Nanobody design against putative toxin RelE1

The target is putative toxin RelE1 from Nitrosotenuis, possibly a single domain of it: MFEVNAKNSVLKFIKKTDSKTRQRLKDIIITLKDNPVPARIYDVANLKGFDSTYRLRIGSLRLVYDVFWVDKKILLHKIETRESVYESM

The starting nanobody, numbered sequentially rather than by an antibody scheme: DVQLVESGGGLVQPGGSLRLSCAASGRTFSSYSYGWFRQAPGKEREFVVAIDPDGRTKDAVSLEGRFTISRDNAKNTVYLQINSLRPEDTAVYYCASERGSVSNPELWLLLAHYWGQGTLVTVSS

Co-folded model of the target and the binder:
């Protein structure tokens, strides 16, 4: 099982978002604890240029997270809109 | 469905000790993490201590190790031992559960599904 942690920006997003999005994130986090790359159930892939960083699609949002395979840890790095990802590049 | 029932709260004097219980039902207990949170009057609910399916524990640093969690998988019960009780420990104590390993406590608090009704602990002379 993987231990899941989050950067402060992710925690702030969860506080501000609606209940439907919180439920989706809850379901994703439960899945990630058992399977950090749940490609059968979710639209997930490596983040371009990174071996252990993944992006997972949540409707119009995407979750970026790091997987530390040796330590069995996951860090939720950020949540963003698909438009804002392009702007931050 | 998961049902969580806390018990063991009451009135205690400063410096005393108390053991709270959380009886869990409805799901496979052995695959879940359990945690204790508390909420003092007028304050937000805060993390106290948690235990994962493998028996690993995590506690809030600010509580100075005075809170010890244990689990009995045969009885589907989680315990909270509270020692050296202080007036600021006065709160309603909640048991919570989540599948898998212990999440970051702030994530757990924000996303928790399964809460008990709470048990009141009052520390007063």
């Amino acid at each position: 099982m993987f231990e899941v942690n989050a950067k402060n920006s992710v925690l702030k997003f969860i506080k501000k978002t609606d209940s439907k999005t919180r439920q989706r994130l809850k379901d994703i986090i439960i899945t990630l604890k058992d399977n950090p790359v749940p490609a059968r159930i979710y639209d997930v892939a490596n983040l371009k240029g990174f071996d252990s960083t993944y992006r997972l699609r949540i409707g119009s949002l995407r979750l970026v997270y790091d997987v530390f395979w040796v330590d069995k840890k996951i860090l939720l790095h950020k949540i963003e809109t698909r438009e804002s990802v392009y702007e931050s590049m | 469905d998961v049902q969580l029932v806390e018990s063991g709260g009451g009135l205690v004097q400063p410096g005393g000790s108390l053991r709270l219980s959380c009886a869990a039902s409805g799901r496979t207990f052995s695959s879940y993490s359990y945690g204790w949170f508390r909420q003092a009057p007028g304050k937000e609910r805060e993390f106290v201590v948690a235990i994962d399916p493998d028996g690993r524990t995590k506690d809030a640093v600010s509580l100075e190790g005075r809170f010890t969690i244990s689990r009995d998988n045969a009885k589907n019960t989680v315990y909270l031992q509270i020692n050296s009780l202080r007036p600021e420990d006065t709160a309603v104590y909640y048991c919570a559960s989540e599948r898998g390993s212990v999440s970051n406590p702030e994530l757990w608090l924000l996303l928790a599904h399964y809460w008990g009704q709470g048990t009141l602990v009052t520390v007063s002379s």

All structures here are computed, not measured, as is every judgment that an edit raises, lowers or preserves binding.

Round 1 swaps L107→V into the binder's CDR3, which is predicted to impair binding severely. L107 lies against target strand residues V4, N5 and A6 and against L11 on a helix, whereas the variant has no reliable pose. Valine is also hydrophobic, but it is shorter and branches next to the backbone, so it probably cannot fill the same space. The starting design remains the parent, the design that receives the next edits.

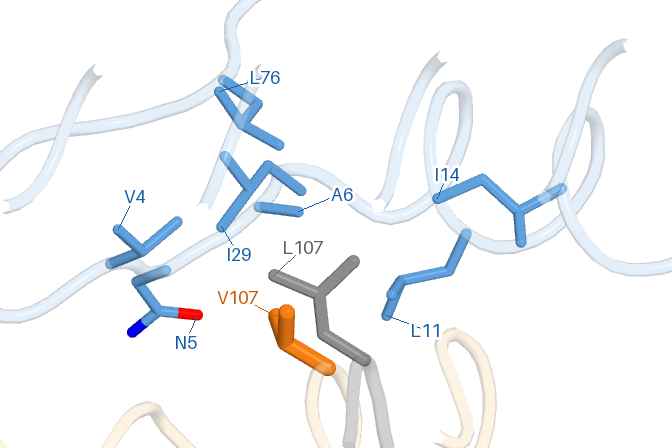
L107→V beside target V4, N5, A6 and L11, with the old side chain gray, the new one orange and target residues blue. The close-ups each come from a single predicted structure, whose polar contacts are dashed; the text goes by what most predictions agree on, which may be fewer bonds.

Following N104→S and H113→A in CDR3, round 2 is expected to bind about as well as the parent. Serine loses the asparagine's hydrogen bond to target N5 but still rests against that residue and keeps the backbone hydrogen bond with target V4. Alanine gives up the histidine's hydrogen bond to target Q23 and only grazes target K26. Neither lost bond appears essential, and the parent stays.

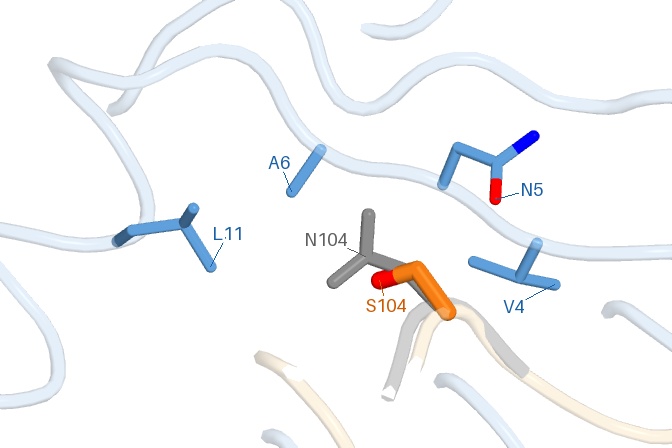
N104→S near target V4, N5, A6 and L11.

In round 3, predicted binding after E98→Y and S103→Y moves sharply downward. In the parent, both CDR3 residues engage target K33, E98 by a salt bridge and S103 by a hydrogen bond. With the tyrosines, no dependable pose emerges. The rings may be too bulky here, though their effects cannot be separated. Both edits are dropped.

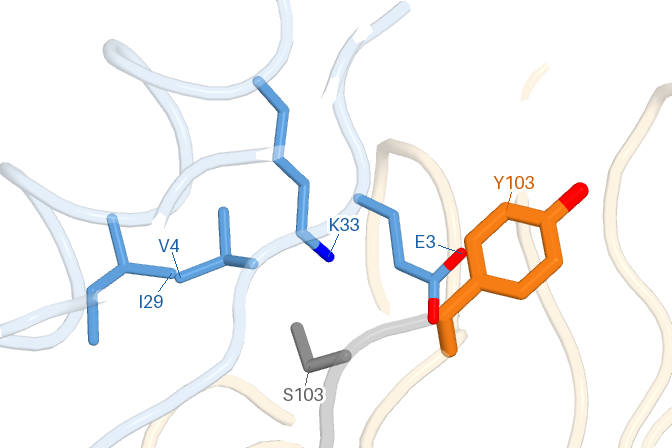
S103→Y laid onto the parent's pose, with target E3, V4, I29 and K33.

Round 4, E98→V with S103→A, leaves the nanobody a stronger binder in the model. V98 makes no lasting target contact. A103 leaves target K33 to sit against target E3 and N5 and form a backbone hydrogen bond with target V4. Elsewhere, binder R99 shifts its packing from target I30 to M1, binder S101 trades a hydrogen bond to the target F2 backbone for packing on E3, and binder L110 gains target R22. Binder K58 loses its salt bridge to target E3.

A small residue at 103 plausibly lets the loop settle along the target strand, though the gain belongs to the pair. Since the side-chain bonds from 98 and 103 to target K33 prove dispensable, bulk is the likelier problem in round 3. This variant becomes the parent.

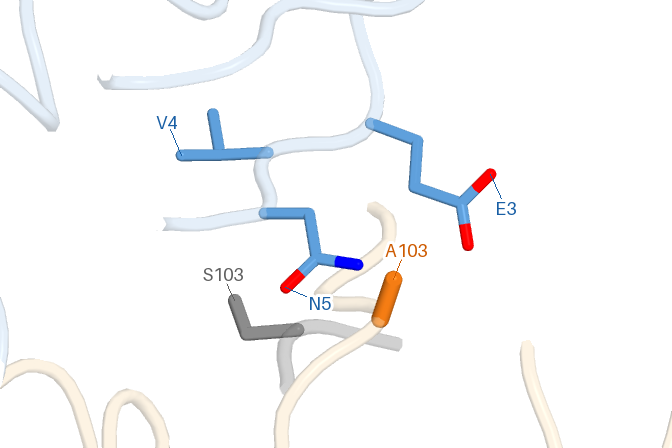
S103→A with the old binder laid onto the new pose, beside target E3, V4 and N5.

With L110→V and L111→M in round 5, predicted binding suffers badly. These CDR3 leucines cover a helical surface of the target, L110 touching I14, R22 and K26, and L111 touching K26 and I29. Arginine and lysine have long hydrocarbon stems that a leucine can pack against. The replacements are nonpolar too, yet give no trustworthy pose, suggesting that shape matters at one or both positions. The parent is kept.

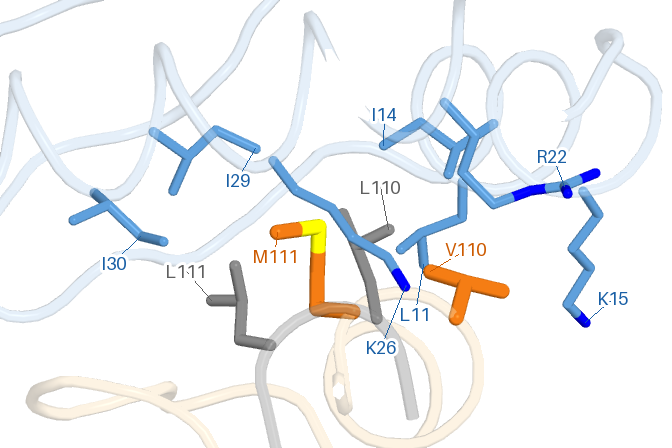
L110→V and L111→M facing target I14, R22, K26 and I29.

Placed in the parent's CDR3 in round 6, V102→Y and A103→Y greatly weaken modelled binding. V102 only brushes target E3, V4 and K33, while A103 lies close enough to the target strand to bond backbone to backbone. The variant finds no convincing pose. Tyrosine at 103 has now appeared in two large losses, consistent with a lack of room, although it has a companion edit each time. Neither edit is retained.

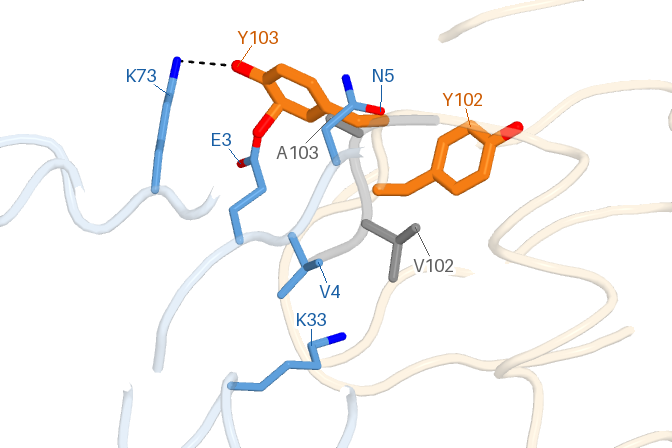
V102→Y and A103→Y near target E3, V4, N5 and K33.

After L110→N alone in round 7, the target is expected to be bound far worse than by the parent. The leucine's packing on target I14, R22 and K26 gives way to an uncertain pose. Asparagine is close to leucine in size but ends in a polar amide, which is costly to bury without hydrogen-bond partners. This suggests that 110 needs a hydrophobic side chain, and the leucine stays.

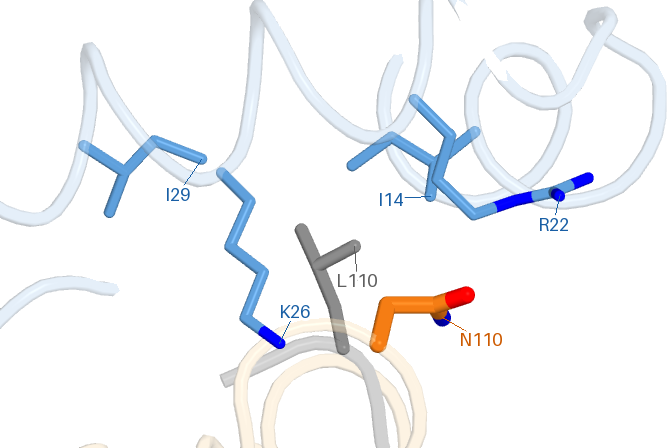
L110→N among target I14, R22, K26 and I29.

Round 8 brings N104→V and L109→E to CDR3, and computed binding rises. The parent's N104 hydrogen-bonds to target N5 and packs against target L11; valine keeps only the L11 contact. Position 109 has no steady target contact before or after, and binder L107 loses touch with target A6. Valine may suit a leucine neighbor better, and glutamate may suit solvent exposure or the target's many basic residues, but neither edit is tested alone. Both carry forward.

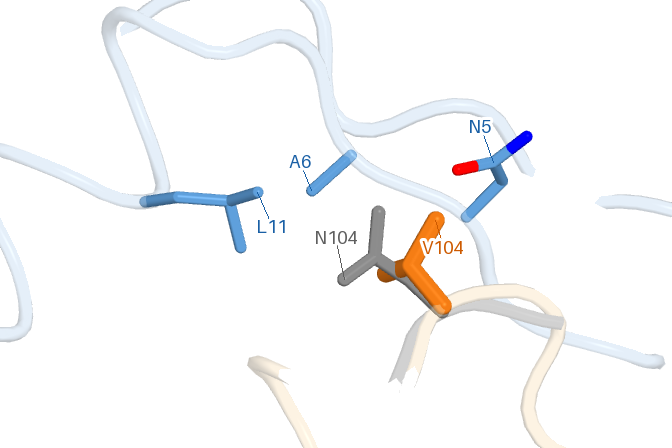
N104→V beside target N5, A6 and L11.

R99→W and L107→Y, the CDR3 edits of round 9, make for a weaker predicted binder, and one that docks differently. R99 packs on target M1 and forms a salt bridge with target D34. Tryptophan cannot make that bridge, and instead lies against target N5, F68, K73 and L75, with a backbone hydrogen bond to N5. Y107 keeps target L11 but exchanges V4 for I14, K15 and K26. The lost charge or the larger rings could drive the shift, and the new contacts apparently do not compensate. The parent stands.

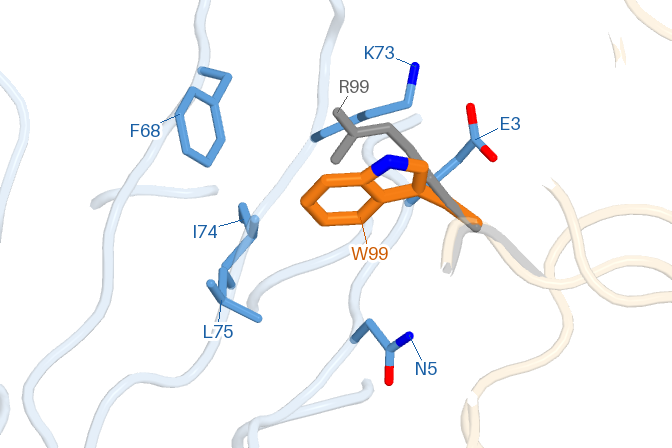
R99→W with the old binder laid onto the new pose, near target N5, F68, K73 and L75.

In round 10, with S31→D in CDR1 and D52→N in CDR2, predicted binding is essentially unaffected. Neither original residue holds a steady contact with the target. D31 adds none and N52 merely skims target E3, which fits the lack of change. The edits are not kept.

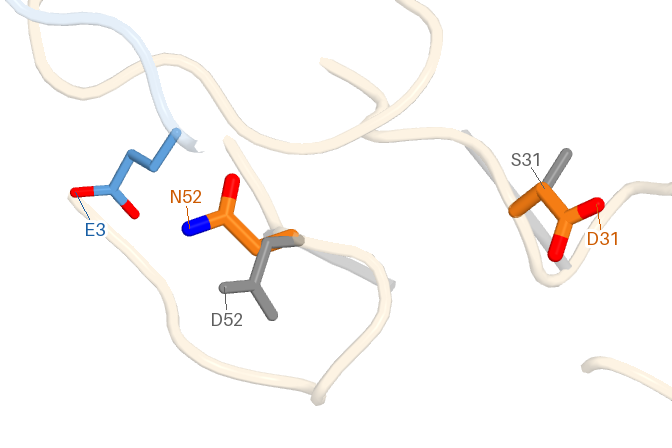
S31→D and D52→N, with target E3.

Round 11 introduces W108→F into CDR3, which boosts modelled binding. Neither ring makes a persistent target contact, so the contacts do not explain the gain. Position 108 directly follows binder L107, and a smaller ring might help the loop hold its binding shape, but that is conjecture. F108 joins the parent.

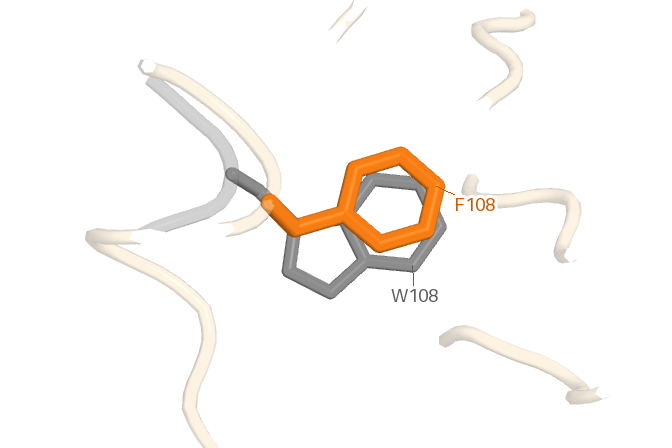
W108→F, with no target residue close enough to draw.

Following Y34→M in CDR1, D54→G in CDR2 and H113→A in CDR3, round 12 is expected to bind better than the parent. Positions 34 and 54 stay off the target, and alanine removes the histidine's faint contact with target I30. No new contact accounts for the result, so the effect may be indirect. H113→A was also part of a neutral pair in round 2, and no single edit can take the credit. All three go forward.

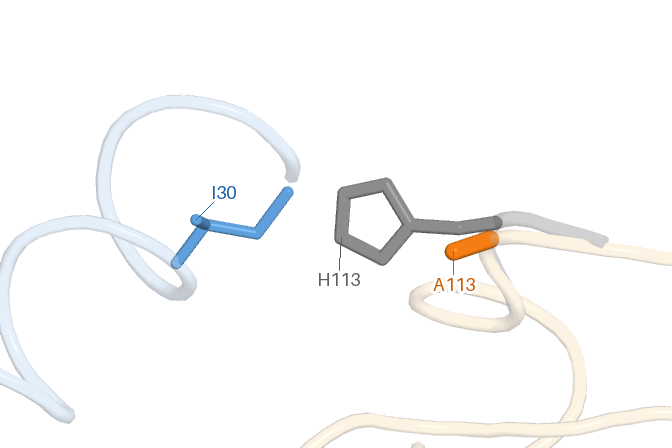
H113→A near target I30.

For round 13, with S101→Q, V102→S and E106→D in CDR3, computed binding falls steeply. In the parent, S101 packs on target E3 and hydrogen-bonds through the backbone to target K33, V102 lightly touches target E3, V4 and K33, and E106 rests against target L11. The variant has no reliable pose. Glutamine may crowd the serine's spot, serine may change the loop's shape, or aspartate may be too short to reach target L11. The parent is unchanged.

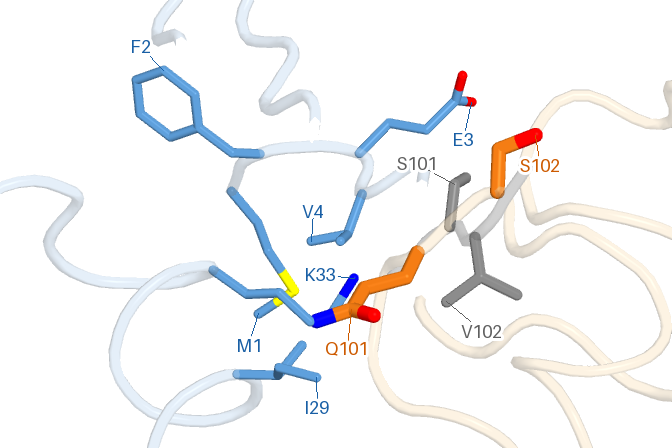
S101→Q and V102→S laid onto the parent's pose, with target M1, F2, E3, V4 and K33.

In round 14, L110→S and L111→M leave a far weaker binder, by prediction. The leucines' packing across target I14, R22, K26 and I29 is replaced by no well-defined pose. Serine is small and polar, so the result agrees with the need for a hydrophobic residue inferred in round 7. Methionine's share at 111 remains unknown, and both edits are discarded.

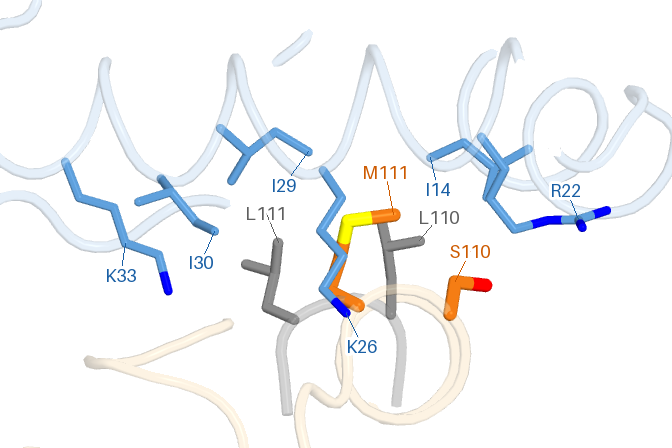
L110→S and L111→M against target I14, R22, K26 and I29.

With L110→F, L111→S and A112→Q in round 15, modelled binding suffers heavily. The edits replace both leucines on the target's helical surface and an alanine that just reaches target K26, and again no pose is dependable. Phenylalanine may be too large for 110, or serine may leave target I29 uncovered, but the combination hides the cause. The parent is retained.

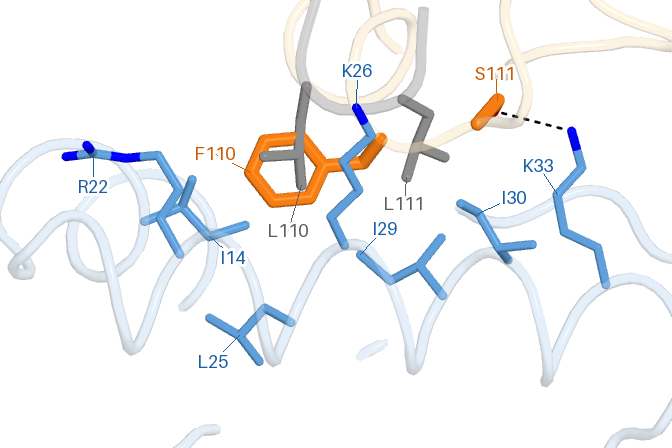
L110→F and L111→S near target I14, R22, K26 and I29.

Round 16 puts D52→N into CDR2 on its own, and predicted binding is about unchanged. In this parent, D52 sits near target E3, another negative charge, while the neutral asparagine makes no steady contact. Removing the like charge brings no clear benefit, so any repulsion is probably mild. D52 stays.

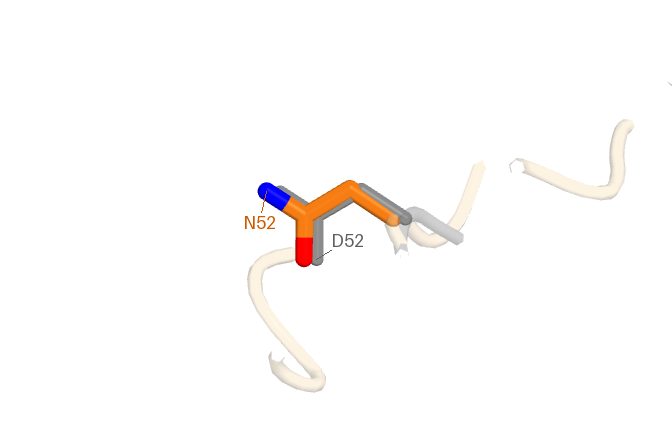
D52→N, with no target residue near enough to show.

The best design comes from round 12 and carries Y34→M, D54→G, E98→V, S103→A, N104→V, W108→F, L109→E and H113→A. It is predicted to bind far better than the start, with a confidently modelled interface.

Its sequence: DVQLVESGGGLVQPGGSLRLSCAASGRTFSSYSMGWFRQAPGKEREFVVAIDPGGRTKDAVSLEGRFTISRDNAKNTVYLQINSLRPEDTAVYYCASVRGSVAVPELFELLAAYWGQGTLVTVSS

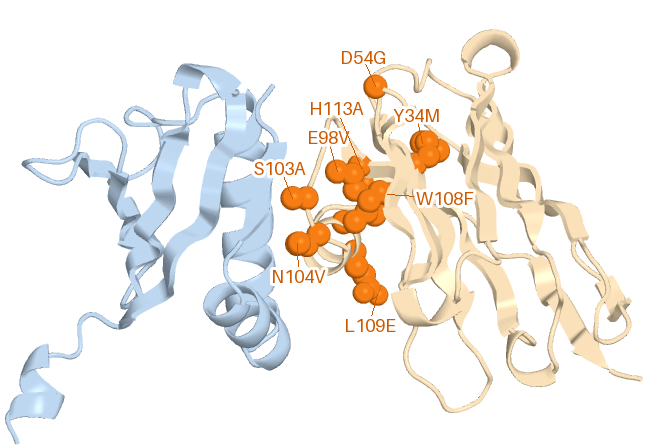
The whole final complex, with the target pale blue, the binder pale orange and side chains that differ from the start as orange spheres.

The predictions favor a CDR3 that runs along the target's N-terminal strand and lays leucines on the neighboring helices. Binder L107 packs on target V4, N5 and L11, binder L110 on target I14, R22 and K26, and binder L111 on target K26 and I29. Single edits support leucine at 107 and 110, while 111 was only changed alongside 110. At the strand, the favored design has small residues at 101 and 103, with A103 bonded to the target V4 backbone. Binder V104 and E106 rest on target L11. Arginines meet the target's acids, binder R99 pairing with D34 and binder R56 in CDR2 with E3. Off the interface, phenylalanine is preferred to tryptophan at 108.

The predictions argue against shortening 107 or making 110 polar and, less directly, against aromatic rings at 99, 102, 103 and 107 or any reshaping of the 110–111 leucine pair. Polar side chains at 98, 103, 104 and 113 appear dispensable, and neutralizing binder D52 offers no computed advantage.